The target was the phage tail assembly chaperone protein (E, or 41 or 14) from Micrococcales.

Target sequence: MTTSTPAKKTMGPKRKGKKQYAQVTFPFEGFEGDFTLPKISTIPIGILAGLDEGEMAKFGKFLDEYAPGTSEAFLDLDSDELGDFMKAWSEAGGDNTPKSSN

Starting minibinder sequence: SRYMRLLVEFLYLFLQAFMRYLKLEREKRQIEELREEVEETGDEELERELRRREKEYREAKRDFEEYFKEVRPPLRKLFKRILEAMR

The two are predicted to dock like this:
Amino acid sequence: MTTSTPAKKTMGPKRKGKKQYAQVTFPFEGFEGDFTLPKISTIPIGILAGLDEGEMAKFGKFLDEYAPGTSEAFLDLDSDELGDFMKAWSEAGGDNTPKSSN
Amino acid sequence: SRYMRLLVEFLYLFLQAFMRYLKLEREKRQIEELREEVEETGDEELERELRRREKEYREAKRDFEEYFKEVRPPLRKLFKRILEAMR
């Protein structure tokens, strides 16, 4: 008589389809083809928090989910190119850079 | 904006570490492939190369771990500032 089982199975919480990360596509000197990356301003905070745990693999998975092969392209990027790369990435997203810098 | 500047600074430091991490992982995979070849062939020249690369890998990994210990505090500070800027 005491049937306390749920009357109907409800789906647990599911991610709503509103979380679409804007992508940017840009060329970079020395590479064939374009990079496709998430717009920097839309990168989810959760992957940034994983840095306290020291896990680099989580970021690689994030990149590969957005654009397969991106981790391989980073293997070919030199450390001294990273500054210019970040600038190209930021500009492709339409992020403001200071126009009047000293 | 301040949020974007902080995020770009954070990513710059993180990506420097990430690129080193990827190179270490690639070397680790190449060492595993070389080890399999040594086991299959018994080639003494390849075994000497394997031992050399293993030693160099352990040193590079240790250097990376020391490097990342020093990078982690400024990354945490930037992350905290990013969270504060989101308010």
């Amino acid at each position: 008589m005491t049937t306390s089982t749920p009357a109907k199975k409800t789906m647990g919480p599911k991610r709503k389809g509103k979380k679409q990360y804007a992508q940017v596509t840009f060329p970079f000197e020395g590479f064939e083809g374009d990079f496709t990356l998430p717009k920097i301003s839309t990168i989810p905070i959760g992957i940034l928090a994983g840095l306290d745990e020291g896990e680099m693999a989580k970021f690689g998975k994030f990149l590969d989910e957005y654009a397969p092969g991106t981790s391989e392209a980073f293997l070919d990027l030199d450390s001294d190119e990273l500054g210019d790369f970040m600038k190209a990435w930021s500009e492709a997203g339409g992020d403001n850079t200071p126009k009047s810098s000293n | 904006s301040r949020y974007m500047r902080l995020l770009v600074e954070f990513l710059y430091l993180f990506l420097q570490a990430f690129m080193r991490y990827l190179k270490l992982e690639r070397e680790k995979r190449q060492i595993e492939e070389l080890r399999e070849e040594v086991e299959e062939t018994g080639d003494e020249e390849l075994e000497r190369e394997l031992r050399r690369r293993e030693k160099e890998y352990r040193e590079a990994k240790r250097d990376f771990e020391e490097y990342f210990k020093e990078v982690r505090p400024p990354l945490r500070k930037l992350f905290k500032r990013i969270l504060e800027a989101m308010r």

Every structure and binding outcome here is a computed prediction, with no laboratory measurement behind it.

## Design 1: positions 7 and 12

The binder was mutated from L to I at position 7 and Y to W at position 12, and it ranked about level with the start. Both residues, on its first helix, kept their partners: I7 lay against the target's I40, and W12 against its L82 and G83. These conservative swaps seemed to be tolerated, but the start remained the running best.

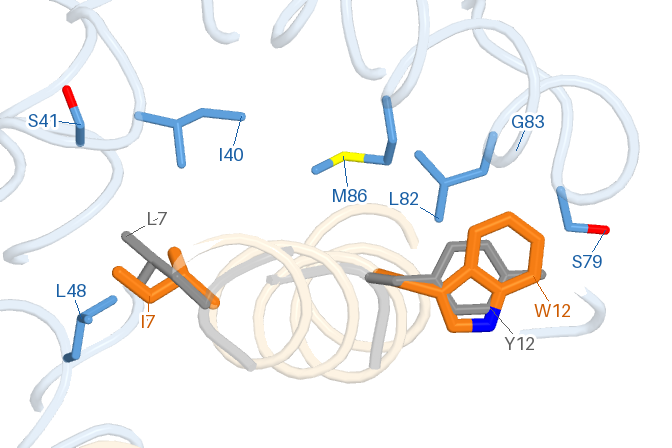
L to I at position 7 and Y to W at position 12, with old side chains gray, new ones orange and target residues, including I40, L82 and G83, blue. In every panel, a dashed line is a polar contact in that particular model; some don't hold up in repeat predictions, and the text doesn't count them.

## Design 2: positions 17, 18 and 26

With A to L at position 17, F to S at position 18 and R to Y at position 26, predicted affinity was far lower. The binder could not be placed reliably, so the new contacts were unknown. Previously, F18 had nestled among the target's M56, F59, G60 and L63, while A17 grazed target M56 and R26 met target L75. Trading a large hydrophobic ring for a small polar serine was the likeliest cause.

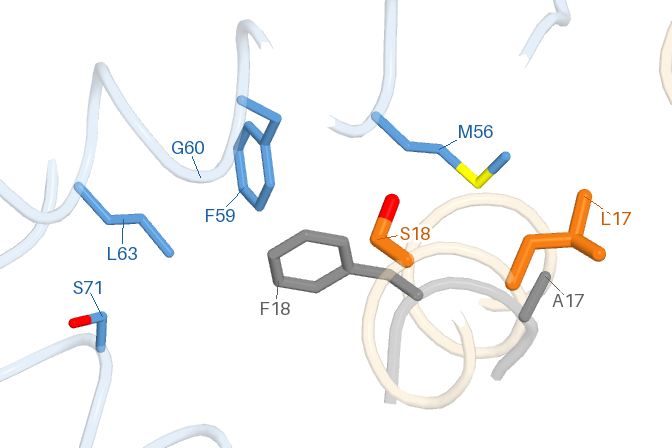
F to S at position 18 and A to L at position 17, with target M56, F59, G60 and L63.

## Design 3: positions 7, 17 and 77

Mutating L to A at position 7, A to S at position 17 and K to G at position 77 left the ranking essentially unchanged, and the start stayed in place. A7 only brushed target I40, where leucine had packed. S17 stayed at the fringe of target M56, and position 77, on the second helix, had no lasting contact either way. The leucine's bulk appeared dispensable.

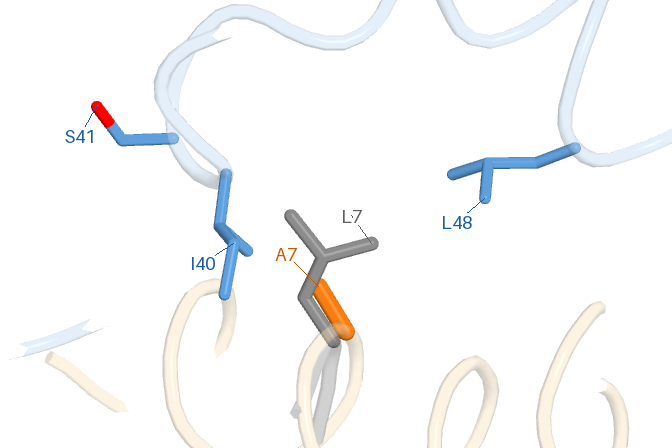
L to A at position 7, with target I40, S41 and L48.

## Design 4: positions 14 and 68

This design combined F to Y at position 14 with F to H at position 68, and it outperformed the start in silico. Y14 still lay against target M56 and F59 but gave up L51. On the second helix, F68 had met only target M56, whereas H68 also reached L51 and D52 and hydrogen-bonded to the L51 backbone. A ring able to both pack and hydrogen-bond may have helped, though neither mutation was tested alone. Both were carried into the new running best.

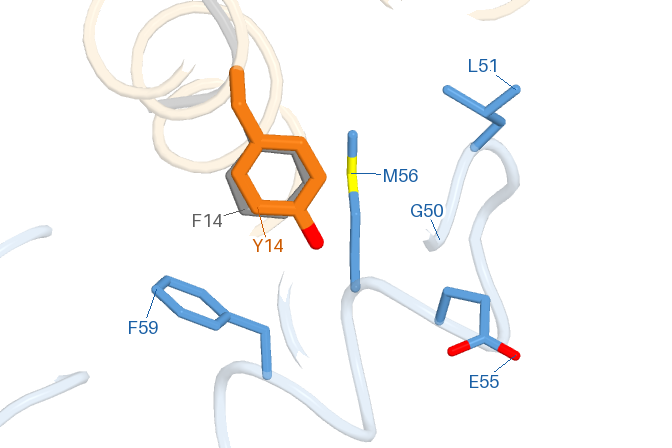
F to Y at position 14, with target L51, M56 and F59.

## Design 5: positions 12 and 19

Y to F at position 12 and M to E at position 19 made a poorer predicted binder than the running best. F12 preserved the tyrosine's contacts with target L82, G83 and M86. M19 had rested on target F74, L77 and L82, but E19 made only glancing contacts. A charged carboxylate probably suited this oily patch badly.

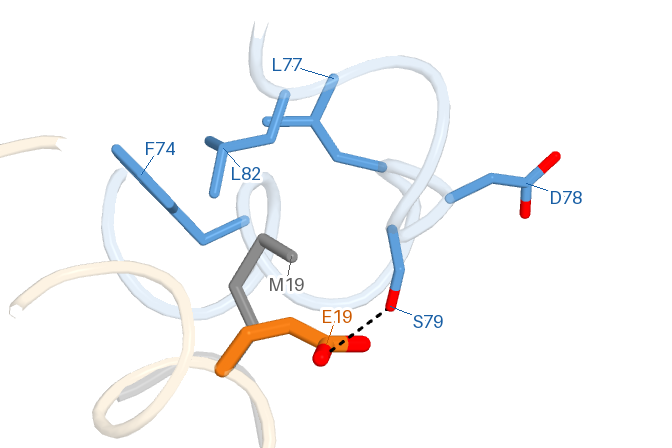
M to E at position 19, with target F74, L77 and L82.

## Design 6: positions 4, 14 and 72

Next came M to L at position 4, Y to D at position 14 and R to A at position 72, which ranked far lower. D14 hydrogen-bonded to the backbone of target G50 but abandoned M56 and F59. L4 lost target I40 and S41, keeping D95 and adding N96, and A72 lost the arginine's contact with target D52. Removing the aromatic ring from a hydrophobic surface plausibly cost the most.

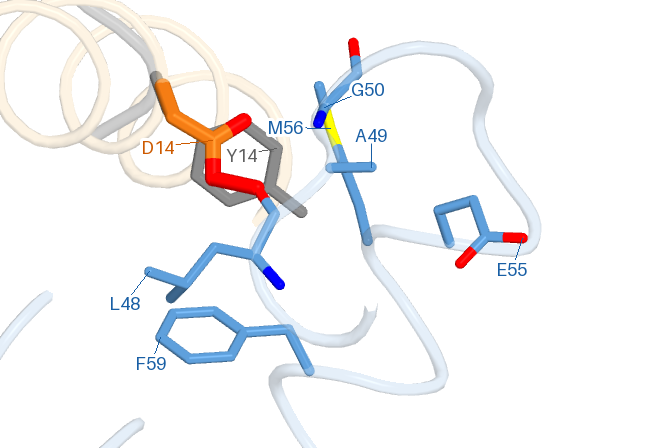
Y to D at position 14, with target G50, M56 and F59.

## Design 7: positions 5, 18 and 72

A design carrying R to H at position 5, F to Y at position 18 and R to V at position 72 was inferior by the score. The contacts did not explain why. H5 gained target P98, Y18 kept the phenylalanine's partners and added target F74, and position 72 shifted from target D52 to L51. One possibility was the cost of burying tyrosine's hydroxyl among nonpolar side chains.

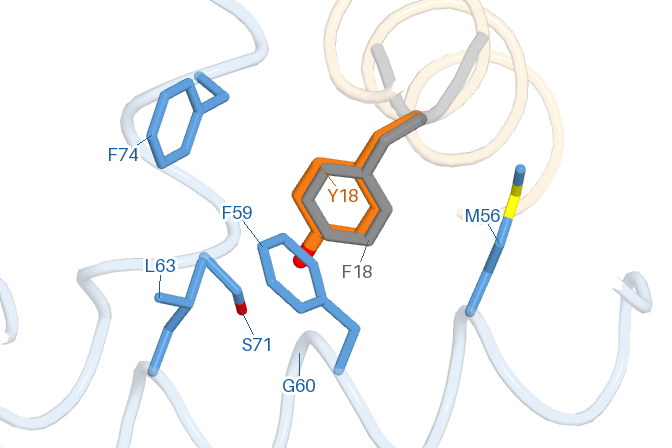
F to Y at position 18, with target M56, F59, L63 and F74.

## Design 8: positions 14, 15 and 21

Predicted affinity was much lower after the mutations Y to W at position 14, L to F at position 15 and Y to V at position 21.

W14 kept target M56 and F59 and hydrogen-bonded to the backbones of L48 and G50. F15 stayed on target L82 but exchanged F59 for F74 and W89, while V21 retained target E53, M56 and A57. Farther along the helix, the binder's M4 and V8 lost contacts, suggesting that the larger neighboring rings had changed how it sat.

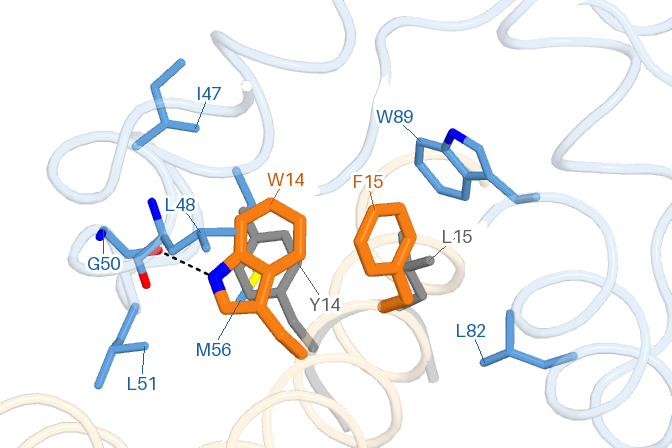
Y to W at position 14 and L to F at position 15, with target L48, G50, M56, L82 and W89.

## Design 9: positions 10, 22 and 26

Together, F to P at position 10, L to M at position 22 and R to K at position 26 underperformed in silico. F10 had leaned on target L48, whereas P10 had no stable partner. M22 kept target S71 and L75 and added E72, and K26 stayed on target L75. Proline was the main suspect, since it lacks the backbone NH that helical hydrogen bonding needs.

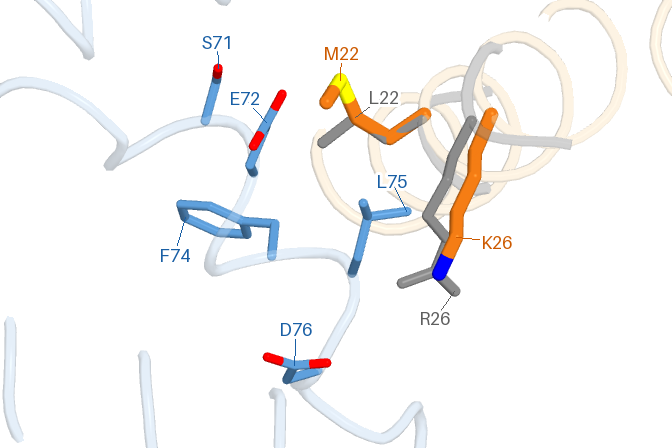
L to M at position 22 and R to K at position 26, with target S71, E72 and L75.

## Design 10: positions 21 and 22

The pairing of Y to N at position 21 and L to V at position 22 ranked lower than the running best. Y21 had spanned target E53, M56 and A57, but N21 reached only E53. V22 held on to target L75 and let go of S71. Both side chains were smaller, and the reduced coverage apparently outweighed gains elsewhere, including a salt bridge from binder R72 to target D52.

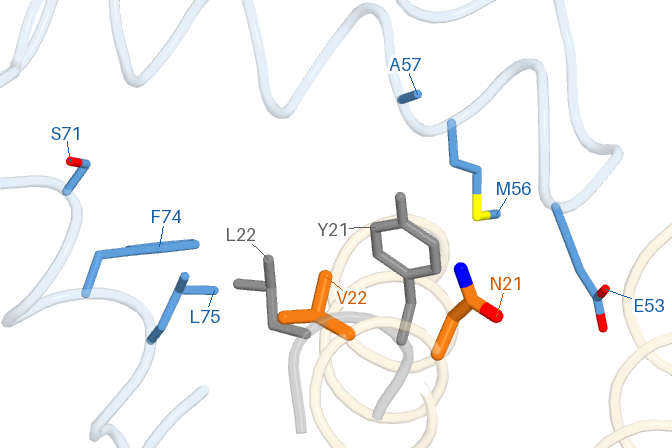
Y to N at position 21 and L to V at position 22, with target E53, M56, A57, S71 and L75.

## Design 11: positions 21, 71 and 76

Y to W at position 21, V to I at position 71 and R to H at position 76 yielded a better predicted binder, which became the running best. W21 lay on target M56 and A57, dropping the tyrosine's contact with E53. H76 packed against target D52 and hydrogen-bonded to it, where arginine had found no steady partner. Position 71 stayed off the interface. The broader ring, the new hydrogen bond or both could have been responsible.

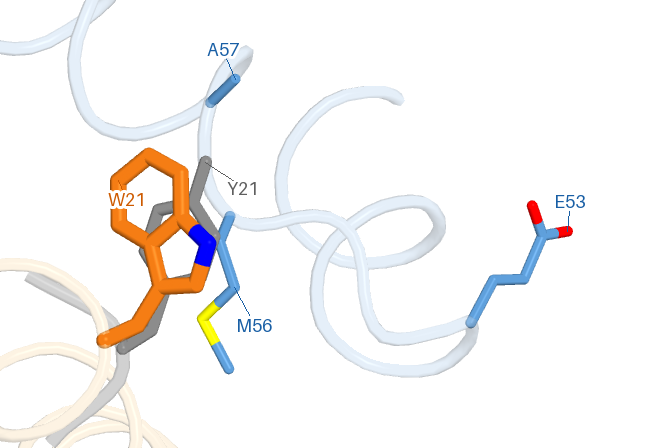
Y to W at position 21, with target E53, M56 and A57.

## Design 12: positions 17 and 18

With A to F at position 17 and F to H at position 18, the design was markedly inferior by the score. F17 made firmer contact with target M56 than alanine had, but H18 merely skimmed target M56, F59 and G60 and no longer reached L63. The binder's Y14 also slipped off target M56. Histidine was probably too polar to replace phenylalanine here, and F17 may have crowded its neighbors.

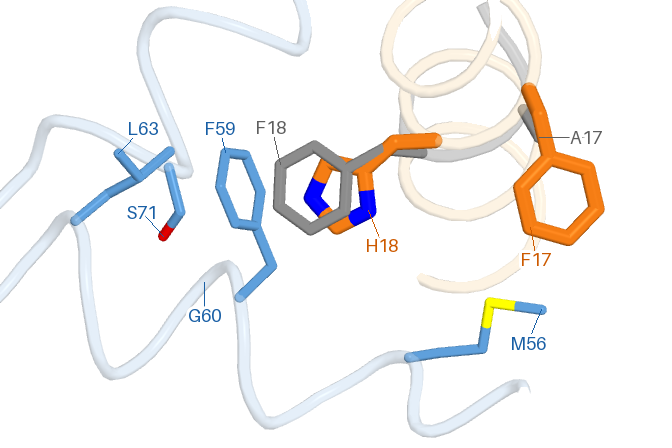
F to H at position 18 and A to F at position 17, with target M56, F59, G60 and L63.

## Design 13: positions 12, 17 and 72

Changing Y to V at position 12, A to V at position 17 and R to Q at position 72 lowered predicted affinity. V12 kept target M86 but lost L82 and G83, while V17 settled against target M56. At position 72, a hydrogen bond to the target backbone moved from E53 to D52. Valine may have been too short at position 12, where every aromatic residue tried had reached target L82 and G83.

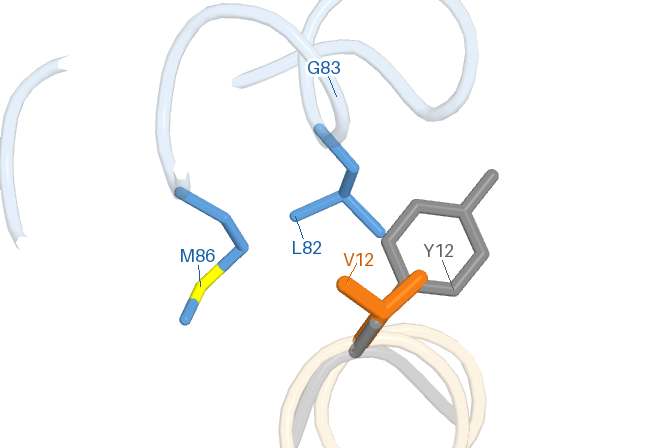
Y to V at position 12, with target L82, G83 and M86.

## Design 14: positions 14, 27 and 68

This design brought Y to F at position 14, E to S at position 27 and H to W at position 68. It was superior by the score and took over as the running best. The restored F14 kept target L51, M56 and F59 without the tyrosine's hydrogen bond to the E55 backbone. W68 met target G54 and M56, as histidine had by then, and position 27 had no steady contact. The contacts offered no clear explanation, although tryptophan may have covered that patch more fully.

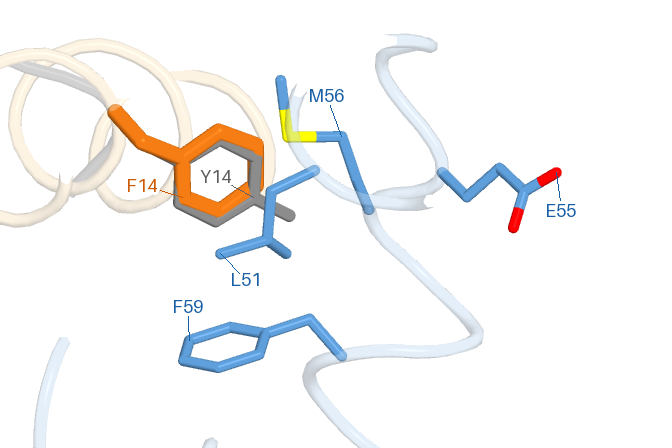
Y to F at position 14, with target L51, E55, M56 and F59.

## Design 15: positions 4 and 26

M to E at position 4 and R to H at position 26 made little difference to predicted affinity and were not kept. M4 had touched target I40, S41 and D95, while E4 retained only S41. H26 took over the arginine's contact with target L75. The tip of the helix seemed forgiving, perhaps because a charge there could stay in water.

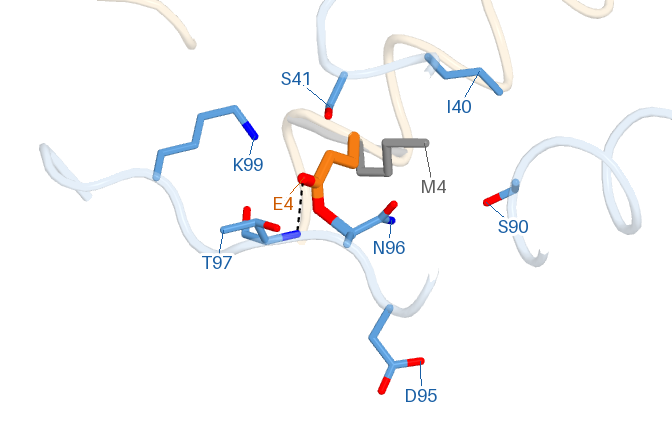
M to E at position 4, with target I40, S41 and D95.

## Design 16: positions 15, 19 and 23

The combination of L to F at position 15, M to L at position 19 and K to R at position 23 performed on a par with the running best in silico and did not replace it. F15 added target W89 to F59, F74 and L82, and L19 kept target F74 and L77 but lost L82. Where lysine had rested on target L75, R23 hydrogen-bonded to the L75 and L77 backbones. This patch appeared to accept different hydrophobic shapes, which pointed to the other mutations as the likelier trouble in design 8.

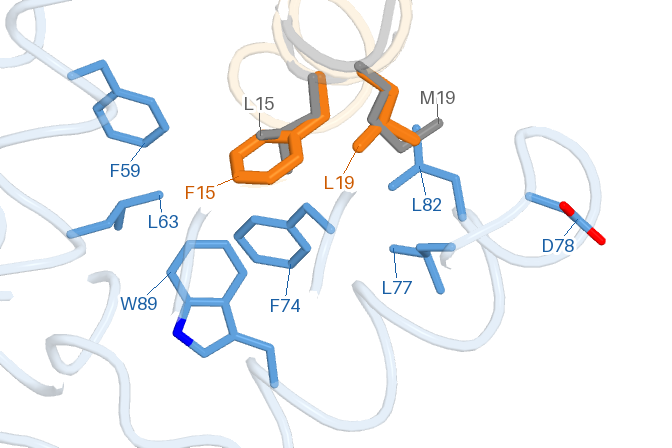
L to F at position 15 and M to L at position 19, with target F59, F74, L77, L82 and W89.

## Design 17: positions 4, 23 and 26

Here M to E at position 4, K to R at position 23 and R to H at position 26 were combined. The ranking hardly moved, and the running best stood. E4 left the methionine's partners and only grazed target S90 and G94. R23 and H26 both stayed on target L75, with R23 also hydrogen-bonding to the target's L77 backbone. Again, the methionine's contacts seemed to count for little.

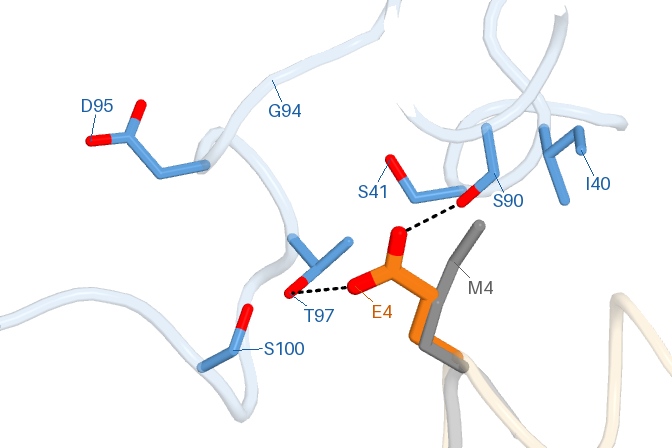
M to E at position 4, with target I40, S41, S90 and G94.

## Design 18: positions 14, 18 and 75

F to N at position 14, F to W at position 18 and L to F at position 75 gave a poorer predicted binder. N14 kept target L51 but lost M56 and F59. W18 retained the old ring's partners, added target S71 and hydrogen-bonded to the M56 backbone, while binder position 75 remained marginal. Lost packing at position 14 was a plausible cause, so tryptophan's own effect stayed uncertain.

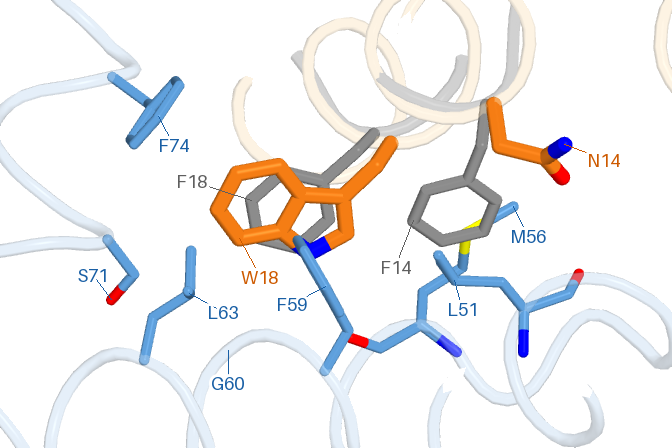
F to W at position 18 and F to N at position 14, with target L51, M56, F59 and S71.

## What the predictions favor

Design 14 was the best overall, ranking far higher than the start with a confidently predicted interface. Its net mutations were Y to W at position 21, E to S at position 27, F to W at position 68, V to I at position 71 and R to H at position 76.

Final sequence: SRYMRLLVEFLYLFLQAFMRWLKLERSKRQIEELREEVEETGDEELERELRRREKEYREAKRDFEEYWKEIRPPLHKLFKRILEAMR

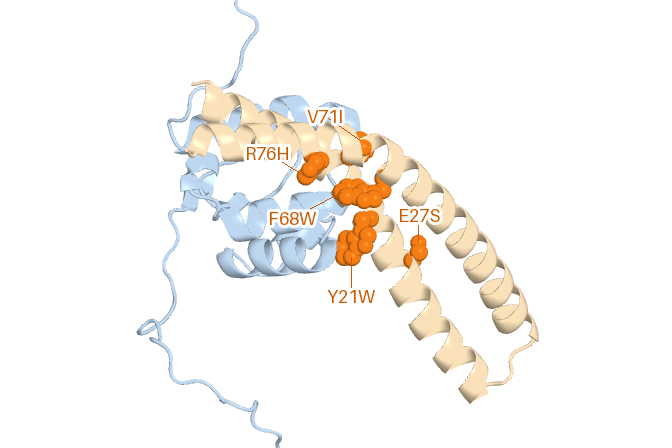
The final complex, with the target pale blue, the binder pale orange and side chains that differ from the start as orange spheres.

Because mutations always came in groups, preferences at single positions are inferences. The predictions favor an unbroken first helix with a hydrophobic face centered on F14 and F18, against the target's M56 and F59. Position 14 also accommodated tyrosine, but every design that replaced F18 ranked lower. Around this core, they favor aromatic rings at binder positions 10, 12 and 21, leucine at 22, and hydrophobic side chains at 15 and 19 facing target F74. On the second helix, they favor tryptophan at 68 beside target M56 and histidine at 76 beside target D52. The binder's F79 and M86 lay against target I45 but were never varied.

Binder positions 4, 7, 23 and 26 looked flexible. The changes to avoid, by these predictions, are small polar or charged residues at 14, 18 and 19, proline at 10, and short side chains at 12 and 21. Enlarging A17 or replacing R72 also occurred only in lower-ranked designs. Where central hydrophobic packing was lost, a new hydrogen bond did not restore predicted affinity.